A tryptophan, with its broad ring and hydrogen-bonding NH, stands out on one helix of the site explored here. The target is an aminoglycoside phosphotransferase from Micromonospora, possibly just one domain of it, and the binder is a 67-residue minibinder.

Target sequence: MAFLDWDLAGPGRRIEDVAFAGWHWSALGGEADPAELARRCRLLCDAYEVAAPGVSLPRGDLVAVMLDQLDGTWRGIEAGADRDEPGMRRLRAAGAVDTVRGWHGWLRRHRATVEAALAAT

Starting binder: MSLRDRVRELTEEVREEIGATEVESIEYLAESRGLIYALVTFKDSDYRAYILVAADNRKPVVFLRRR

A model of the two together, with the target as the first chain:
Amino acid sequence: MAFLDWDLAGPGRRIEDVAFAGWHWSALGGEADPAELARRCRLLCDAYEVAAPGVSLPRGDLVAVMLDQLDGTWRGIEAGADRDEPGMRRLRAAGAVDTVRGWHGWLRRHRATVEAALAAT
Amino acid sequence: MSLRDRVRELTEEVREEIGATEVESIEYLAESRGLIYALVTFKDSDYRAYILVAADNRKPVVFLRRR
């Protein structure tokens, strides 16, 4: 069982919960397929709206929220490591800051593709 | 085993790992035939667990956040 990003995210709203699940469930960076990210995010949004009748998620905000979460994640690791938190120091030593920054850069570059795929339902 | 059964099983694993004595609630944030995304809270812990299980044989995703 893998535990990621505990203590790194602030209070959420519904779109933030979906965004968090979306990028944790998906491959980011490298040769990852932006269309597959969009497909998984659409599945999550659809299932969320089925489970919460009357809710219409602002799907156009999804990538922006993901970018904010990725940015907050690597910044949170750096801040925690700077405070000598043992878990955060271990994450930084393992290269997690560089990895998450890579995911952030990848998503930024593919943002238009992902947003277009989300809108094409 | 149903996806809800998988969520309950994972919830117990998390409870044991974090040392909580009792599950407070399981909220199903998203649910379909092939996917559950659940939020789990515990009575004696500041942690909450997010659990995603999917029927397509992918490993479940579990992560913790503090309140």

All structures and effects come from computation, with no experiment behind them. Each trial makes replacements in the best design so far, called the incumbent, and is compared with it. The starting binder has no reliably modelled position on the target.

## Trial 1: position 30

With A to I at position 30, predicted affinity falls. The replacement puts a larger, branched side chain on the binder's first strand, but neither version docks reliably, so contacts cannot explain the difference. The starting binder remains the incumbent.

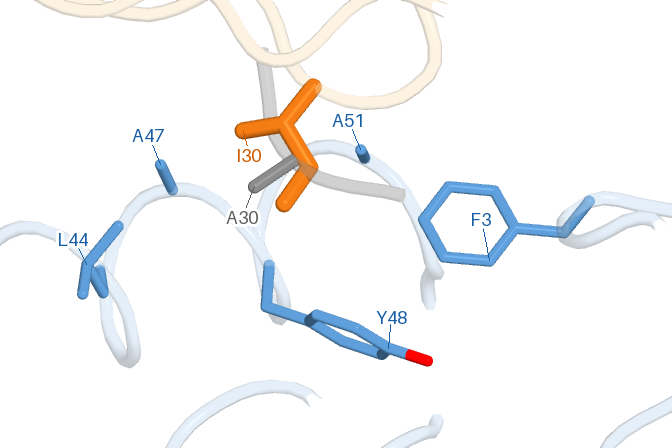
A to I at position 30 near target L44, A47 and Y48, with the old side chain gray, the new one orange and target residues blue. Here and below, any dashes link polar atoms that lie close in one sampled model; some don't hold up in repeat predictions, and the text doesn't count them.

## Trial 2: positions 29 and 64

Combining L to F at position 29 with L to F at position 64 gives weaker predicted binding. The new rings, on the first and fourth strands, leave the docking uncertain, and neither can be blamed individually. Both are dropped.

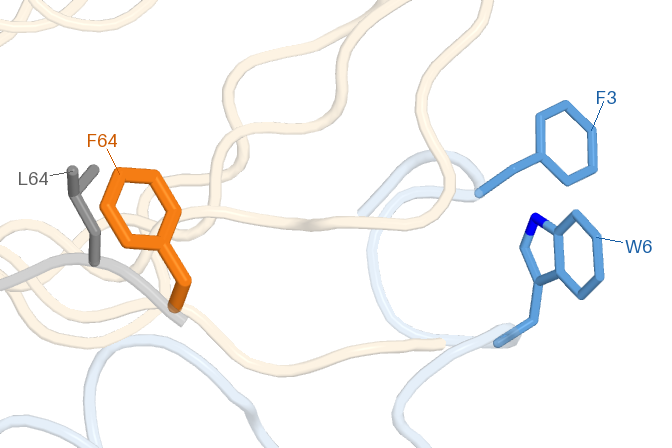
L to F at position 64, with target F3 and W6.

## Trial 3: positions 29 and 30

L to H at position 29 and A to L at position 30 are together predicted to destabilize the complex. One first-strand residue becomes more polar and its neighbor bulkier, still without a dependable binding arrangement to interpret. The incumbent stays.

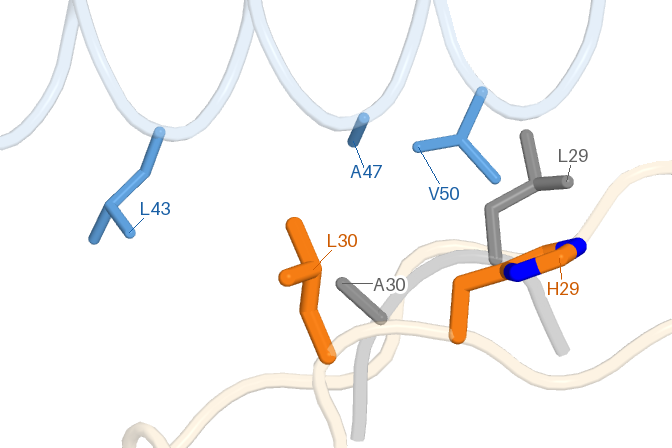
L to H at position 29 and A to L at position 30 near target L43, A47 and V50, with the old binder laid onto the new pose.

## Trial 4: position 58

Predicted affinity rises with R to S at position 58. The binder now docks in a defined way, and this loop serine hydrogen-bonds to target W25. A short, neutral side chain plausibly suits the spot better than a long, positive one, given the target's nearby R39 and R40. This design becomes the incumbent.

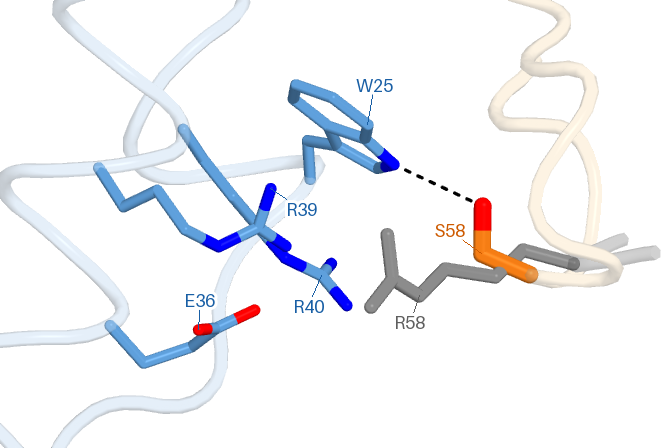
R to S at position 58, with target W25, E36, R39 and R40.

## Trial 5: positions 29 and 50

L to V at position 29, paired with Y to R at position 50, leaves predicted binding about the same. Valine rests against target Y48, as leucine does. On the third strand, arginine forms salt bridges with target D7 and D17, whereas tyrosine only grazes D17.

Elsewhere, binder Y37 trades its hydrogen bond to the target D17 backbone for contact with target Y48. Binder D56 pairs with target R39, and binder R65 leaves target F20. Gains and losses may cancel, and neither replacement is kept.

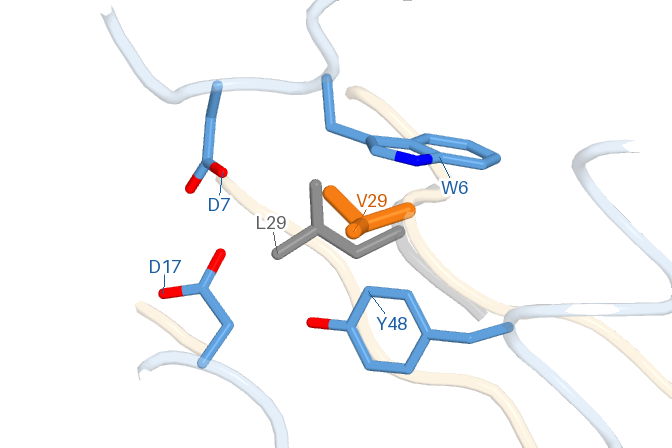
L to V at position 29, with target W6, D7, D17 and Y48.

## Trial 6: position 37

For Y to R at position 37, predicted affinity falls sharply. The incumbent's second-strand tyrosine lies against target D17 and A21 and hydrogen-bonds to the D17 backbone. With arginine, reliable docking is lost, suggesting that a flexible, charged chain cannot stand in for the ring. The tyrosine stays.

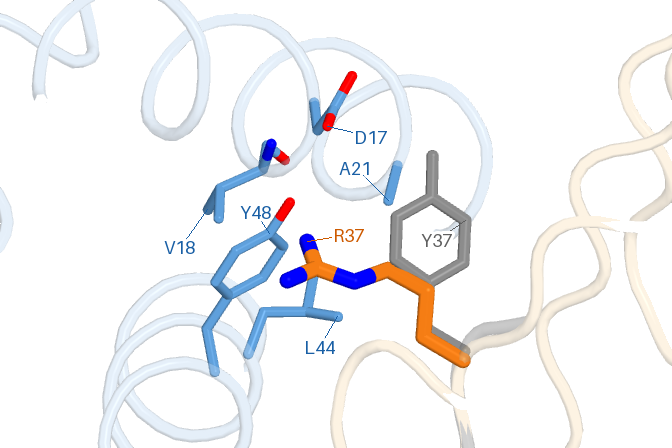
Y to R at position 37 near target D17, A21 and Y48, with the variant laid onto the earlier design's pose.

## Trial 7: position 50

Y to K at position 50 is predicted to stabilize the complex. Lysine turns a glancing contact with target D17 into a salt bridge, and binder Y37, D56 and R65 change partners as in trial 5. Matching the acidic target residue probably helps. The arginine design's lack of gain could reflect either arginine's different shape or the accompanying valine. K50 is carried forward.

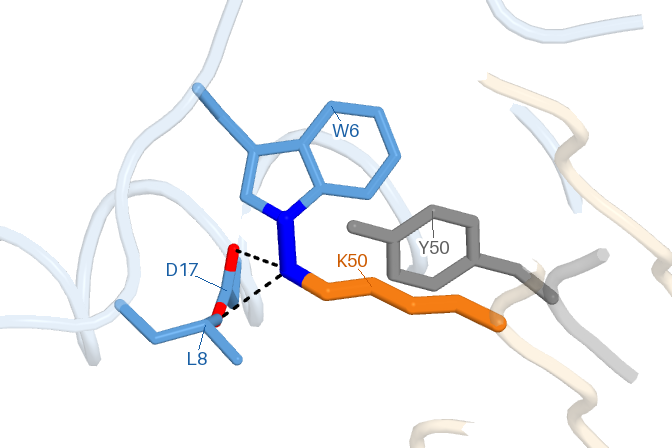
Y to K at position 50, with target W6, L8 and D17.

## Trial 8: position 34

Predicted binding is much stronger with G to D at position 34. The loop glycine has no consistent partner, while aspartate leans on target L43. That contact hardly explains so large an effect from a charged residue, though replacing a flexible glycine may also steady the loop. D34 joins the incumbent.

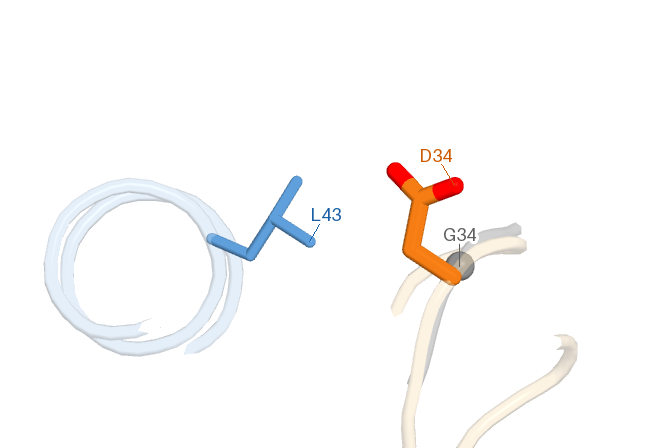
G to D at position 34, with target L43.

## Trial 9: position 54

A to V at position 54 makes predicted binding weaker. Both side chains touch target W25 from the third strand, but with valine, binder V61 loses that ring and binder D56 loses its salt bridge to target R39. Binder Y37 gains contact with target D17. The extra bulk seems to push neighbors off their partners, and alanine is retained.

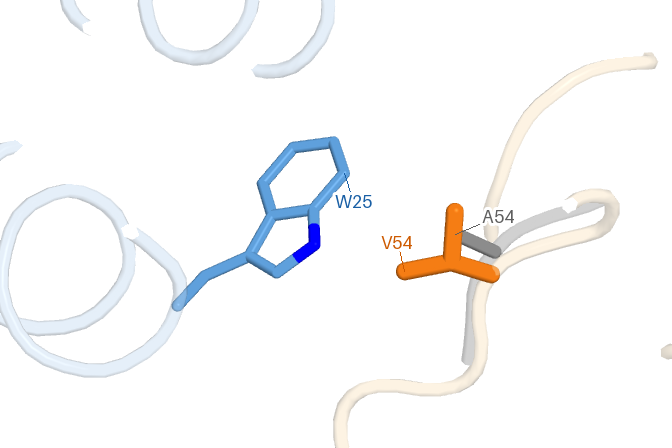
A to V at position 54, with target W25.

## Trial 10: positions 32 and 56

Together, S to Y at position 32 and D to E at position 56 are predicted to destabilize the complex severely. In the incumbent, the first-strand serine sits against target A47 and the loop aspartate pairs with target R39. The variant has no trustworthy docking. Either the large ring or the longer acid could be responsible, and both are discarded.

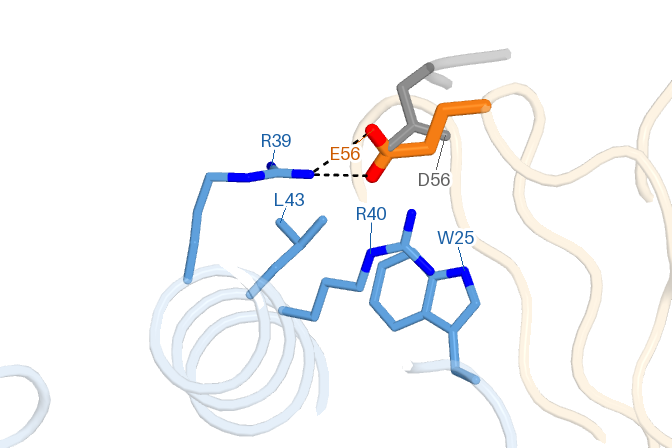
D to E at position 56, with target W25, R39, R40 and L43.

## Trial 11: position 54

With A to L at position 54, predicted affinity falls steeply. Leucine still touches target W25, but binder S58 loses its hydrogen bond to that residue and binder V61 loses its packing there. The backbone hydrogen bond between binder E31 and target A47 also goes, although binder Y37 gains contact with target D17. Leucine is larger than valine and fares worse, which suggests a tight space. Alanine stays.

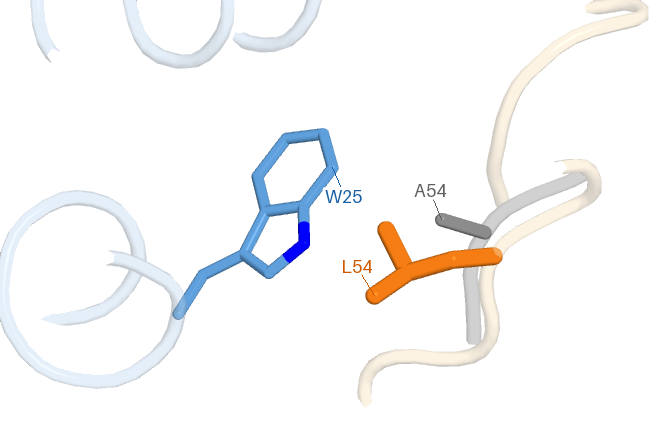
A to L at position 54, with target W25.

## Trial 12: position 48

R to M at position 48 leaves predicted affinity essentially unchanged. The third-strand arginine forms a salt bridge with target D7, while methionine finds no lasting partner. The bridge apparently contributes little overall, perhaps because water competes for both charges. The incumbent is kept.

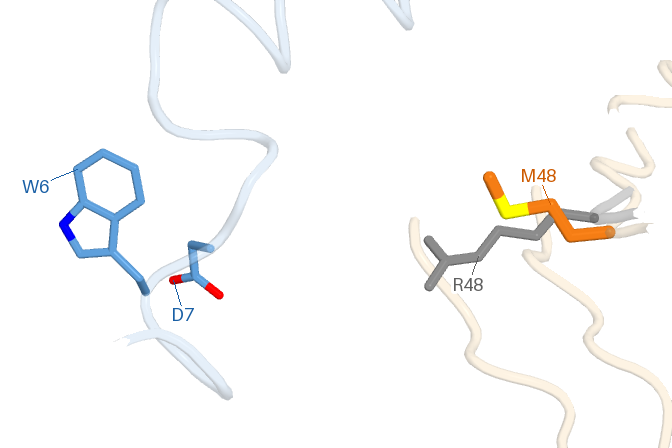
R to M at position 48, with target W6 and D7.

## Trial 13: position 50

Predicted binding is far weaker after K to G at position 50. In the incumbent, lysine lies against target W6 and pairs with target D17, and glycine does neither. Binder Y37 shifts from target Y48 to D17, and binder D56 loses its bridge to target R39. Besides removing contacts, glycine may loosen the strand. Lysine is retained.

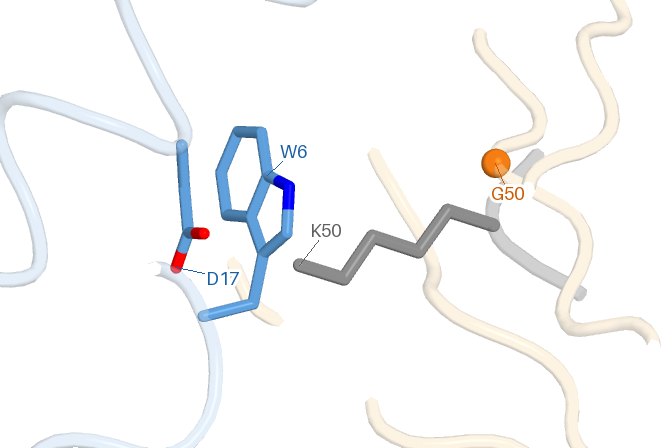
K to G at position 50, with target W6 and D17.

## Trial 14: position 58

S to D at position 58 is predicted to destabilize the complex greatly. Aspartate keeps the hydrogen bond to target W25 and adds a salt bridge to target R40, so the contacts do not explain the loss. One possibility is that stripping water from a charge here costs more than the bridge returns. Serine stays.

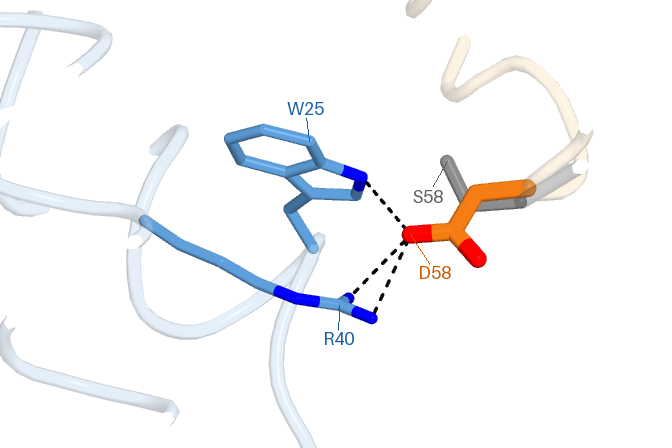
S to D at position 58, with target W25 and R40.

## Trial 15: positions 30 and 48

When A to D at position 30 accompanies R to E at position 48, predicted affinity falls a long way. The incumbent's alanine nestles against target A47 and Y48, and its arginine pairs with target D7. The variant no longer docks reliably. It may bury one charge in a nonpolar patch and set another against a like charge, but the effects cannot be separated. Neither is kept.

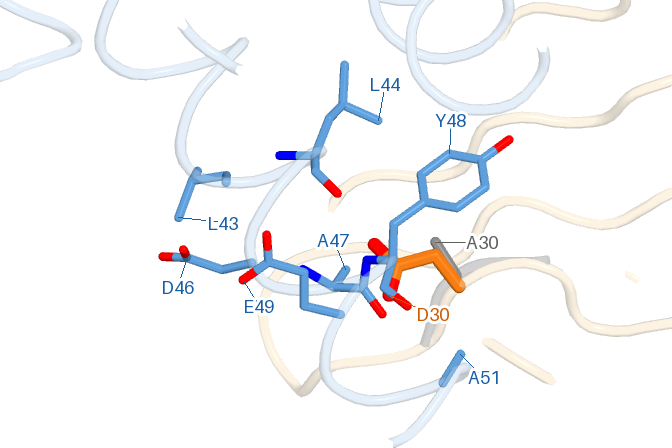
A to D at position 30 near target L44, A47 and Y48, with the variant laid onto the earlier design's pose.

## Trial 16: positions 29 and 48

L to F at position 29 plus R to K at position 48 yields stronger predicted binding. Phenylalanine takes over leucine's contact with target Y48, and lysine preserves the bridge to target D7. Binder S32 now touches target V50 and binder S58 settles against target W25, although binder D56 comes close to the like-charged target E36.

Ring-to-ring packing may help, but the credit belongs to the pair, and both enter the incumbent. F29 also appears in trial 2, with a different partner replacement and no defined docking, so that result says little about it here.

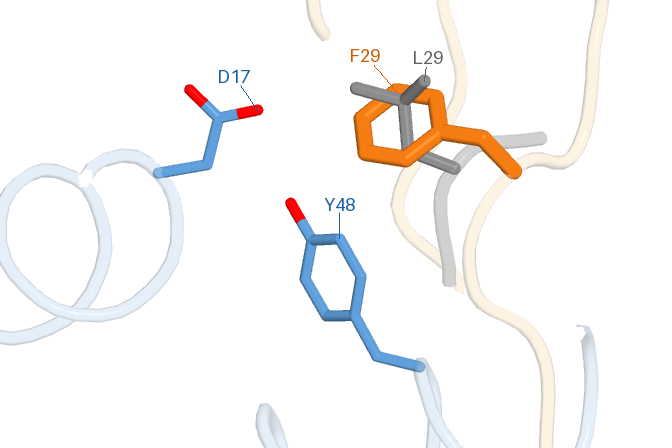
L to F at position 29, with target D17 and Y48.

## Trial 17: position 52

For L to F at position 52, predicted binding is much weaker. The third-strand leucine contacts target W25 and L44, and phenylalanine adds target A21. Binder Y37 regains its packing and hydrogen bond at target D17, and binder D56 hydrogen-bonds to target W25.

However, binder E31 loses its backbone bond to target A47, and binder S32 leaves target A47 and V50. The larger ring appears to lever the first strand away. Leucine stays.

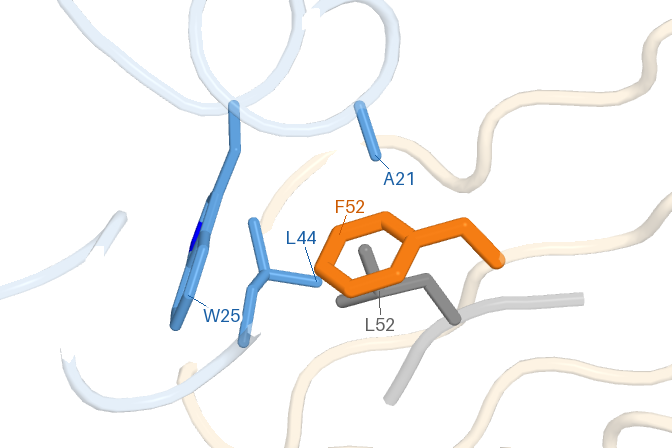
L to F at position 52, with target A21, W25 and L44.

## Trial 18: position 58

Predicted affinity falls markedly with S to Q at position 58. Serine both touches and hydrogen-bonds to target W25, while glutamine holds no stable contact, and binder S32 loses target V50. Glutamine is neutral but probably too long for this spot, so serine is retained.

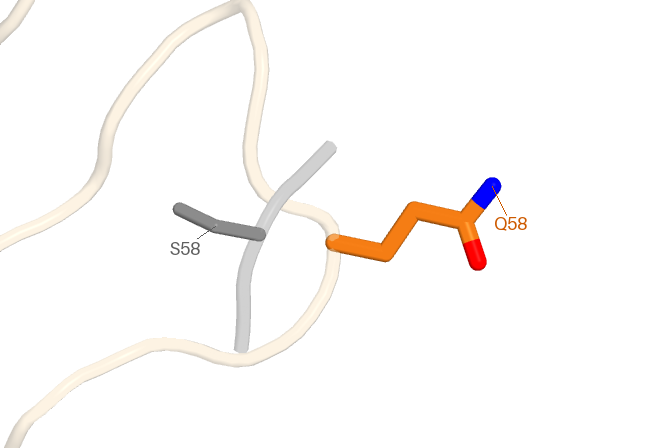
S to Q at position 58, with the old binder laid onto the new pose and no target residue near enough to draw.

## What the target wants

The best design comes from trial 16 and carries F29, D34, K48, K50 and S58. It has a confidently modelled interface and far stronger predicted binding than the start.

Final binder: MSLRDRVRELTEEVREEIGATEVESIEYFAESRDLIYALVTFKDSDYKAKILVAADNSKPVVFLRRR

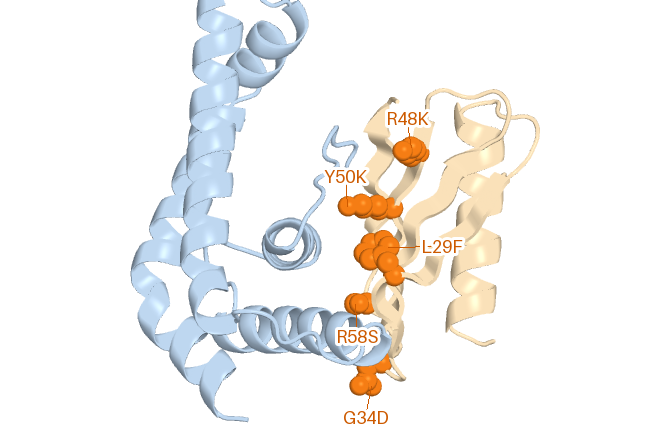
The whole final complex, with the target pale blue, the binder pale orange and side chains that differ from the start as orange spheres.

The predictions favor a close fit around target W25, which binder L35, L52, A54, S58 and V61 surround. Position 54 does best with alanine, position 52 with leucine, and position 58 with a short, neutral hydrogen-bonding side chain.

Along the target helix bearing L43, A47 and Y48, they favor aspartate over glycine at binder position 34 and the tyrosine ring at 37. The small A30 and S32 and the ring of F29 accompany the best result, though none is tested alone in a docked design. Both variants that lose the backbone bond from binder E31 to target A47 while staying docked fare much worse.

Target D17 is best matched by lysine at binder position 50, whereas the bridge from position 48 to target D7 looks dispensable. Binder F63, L64 and R65 cover the target's N-terminal loop, but their individual worth is not established.

The predictions argue against extra bulk at binder positions 52 and 54, long or charged side chains at 58, arginine at 37 and glycine at 50. A new contact or salt bridge is no guarantee of higher predicted affinity, especially when it displaces the contacts around it.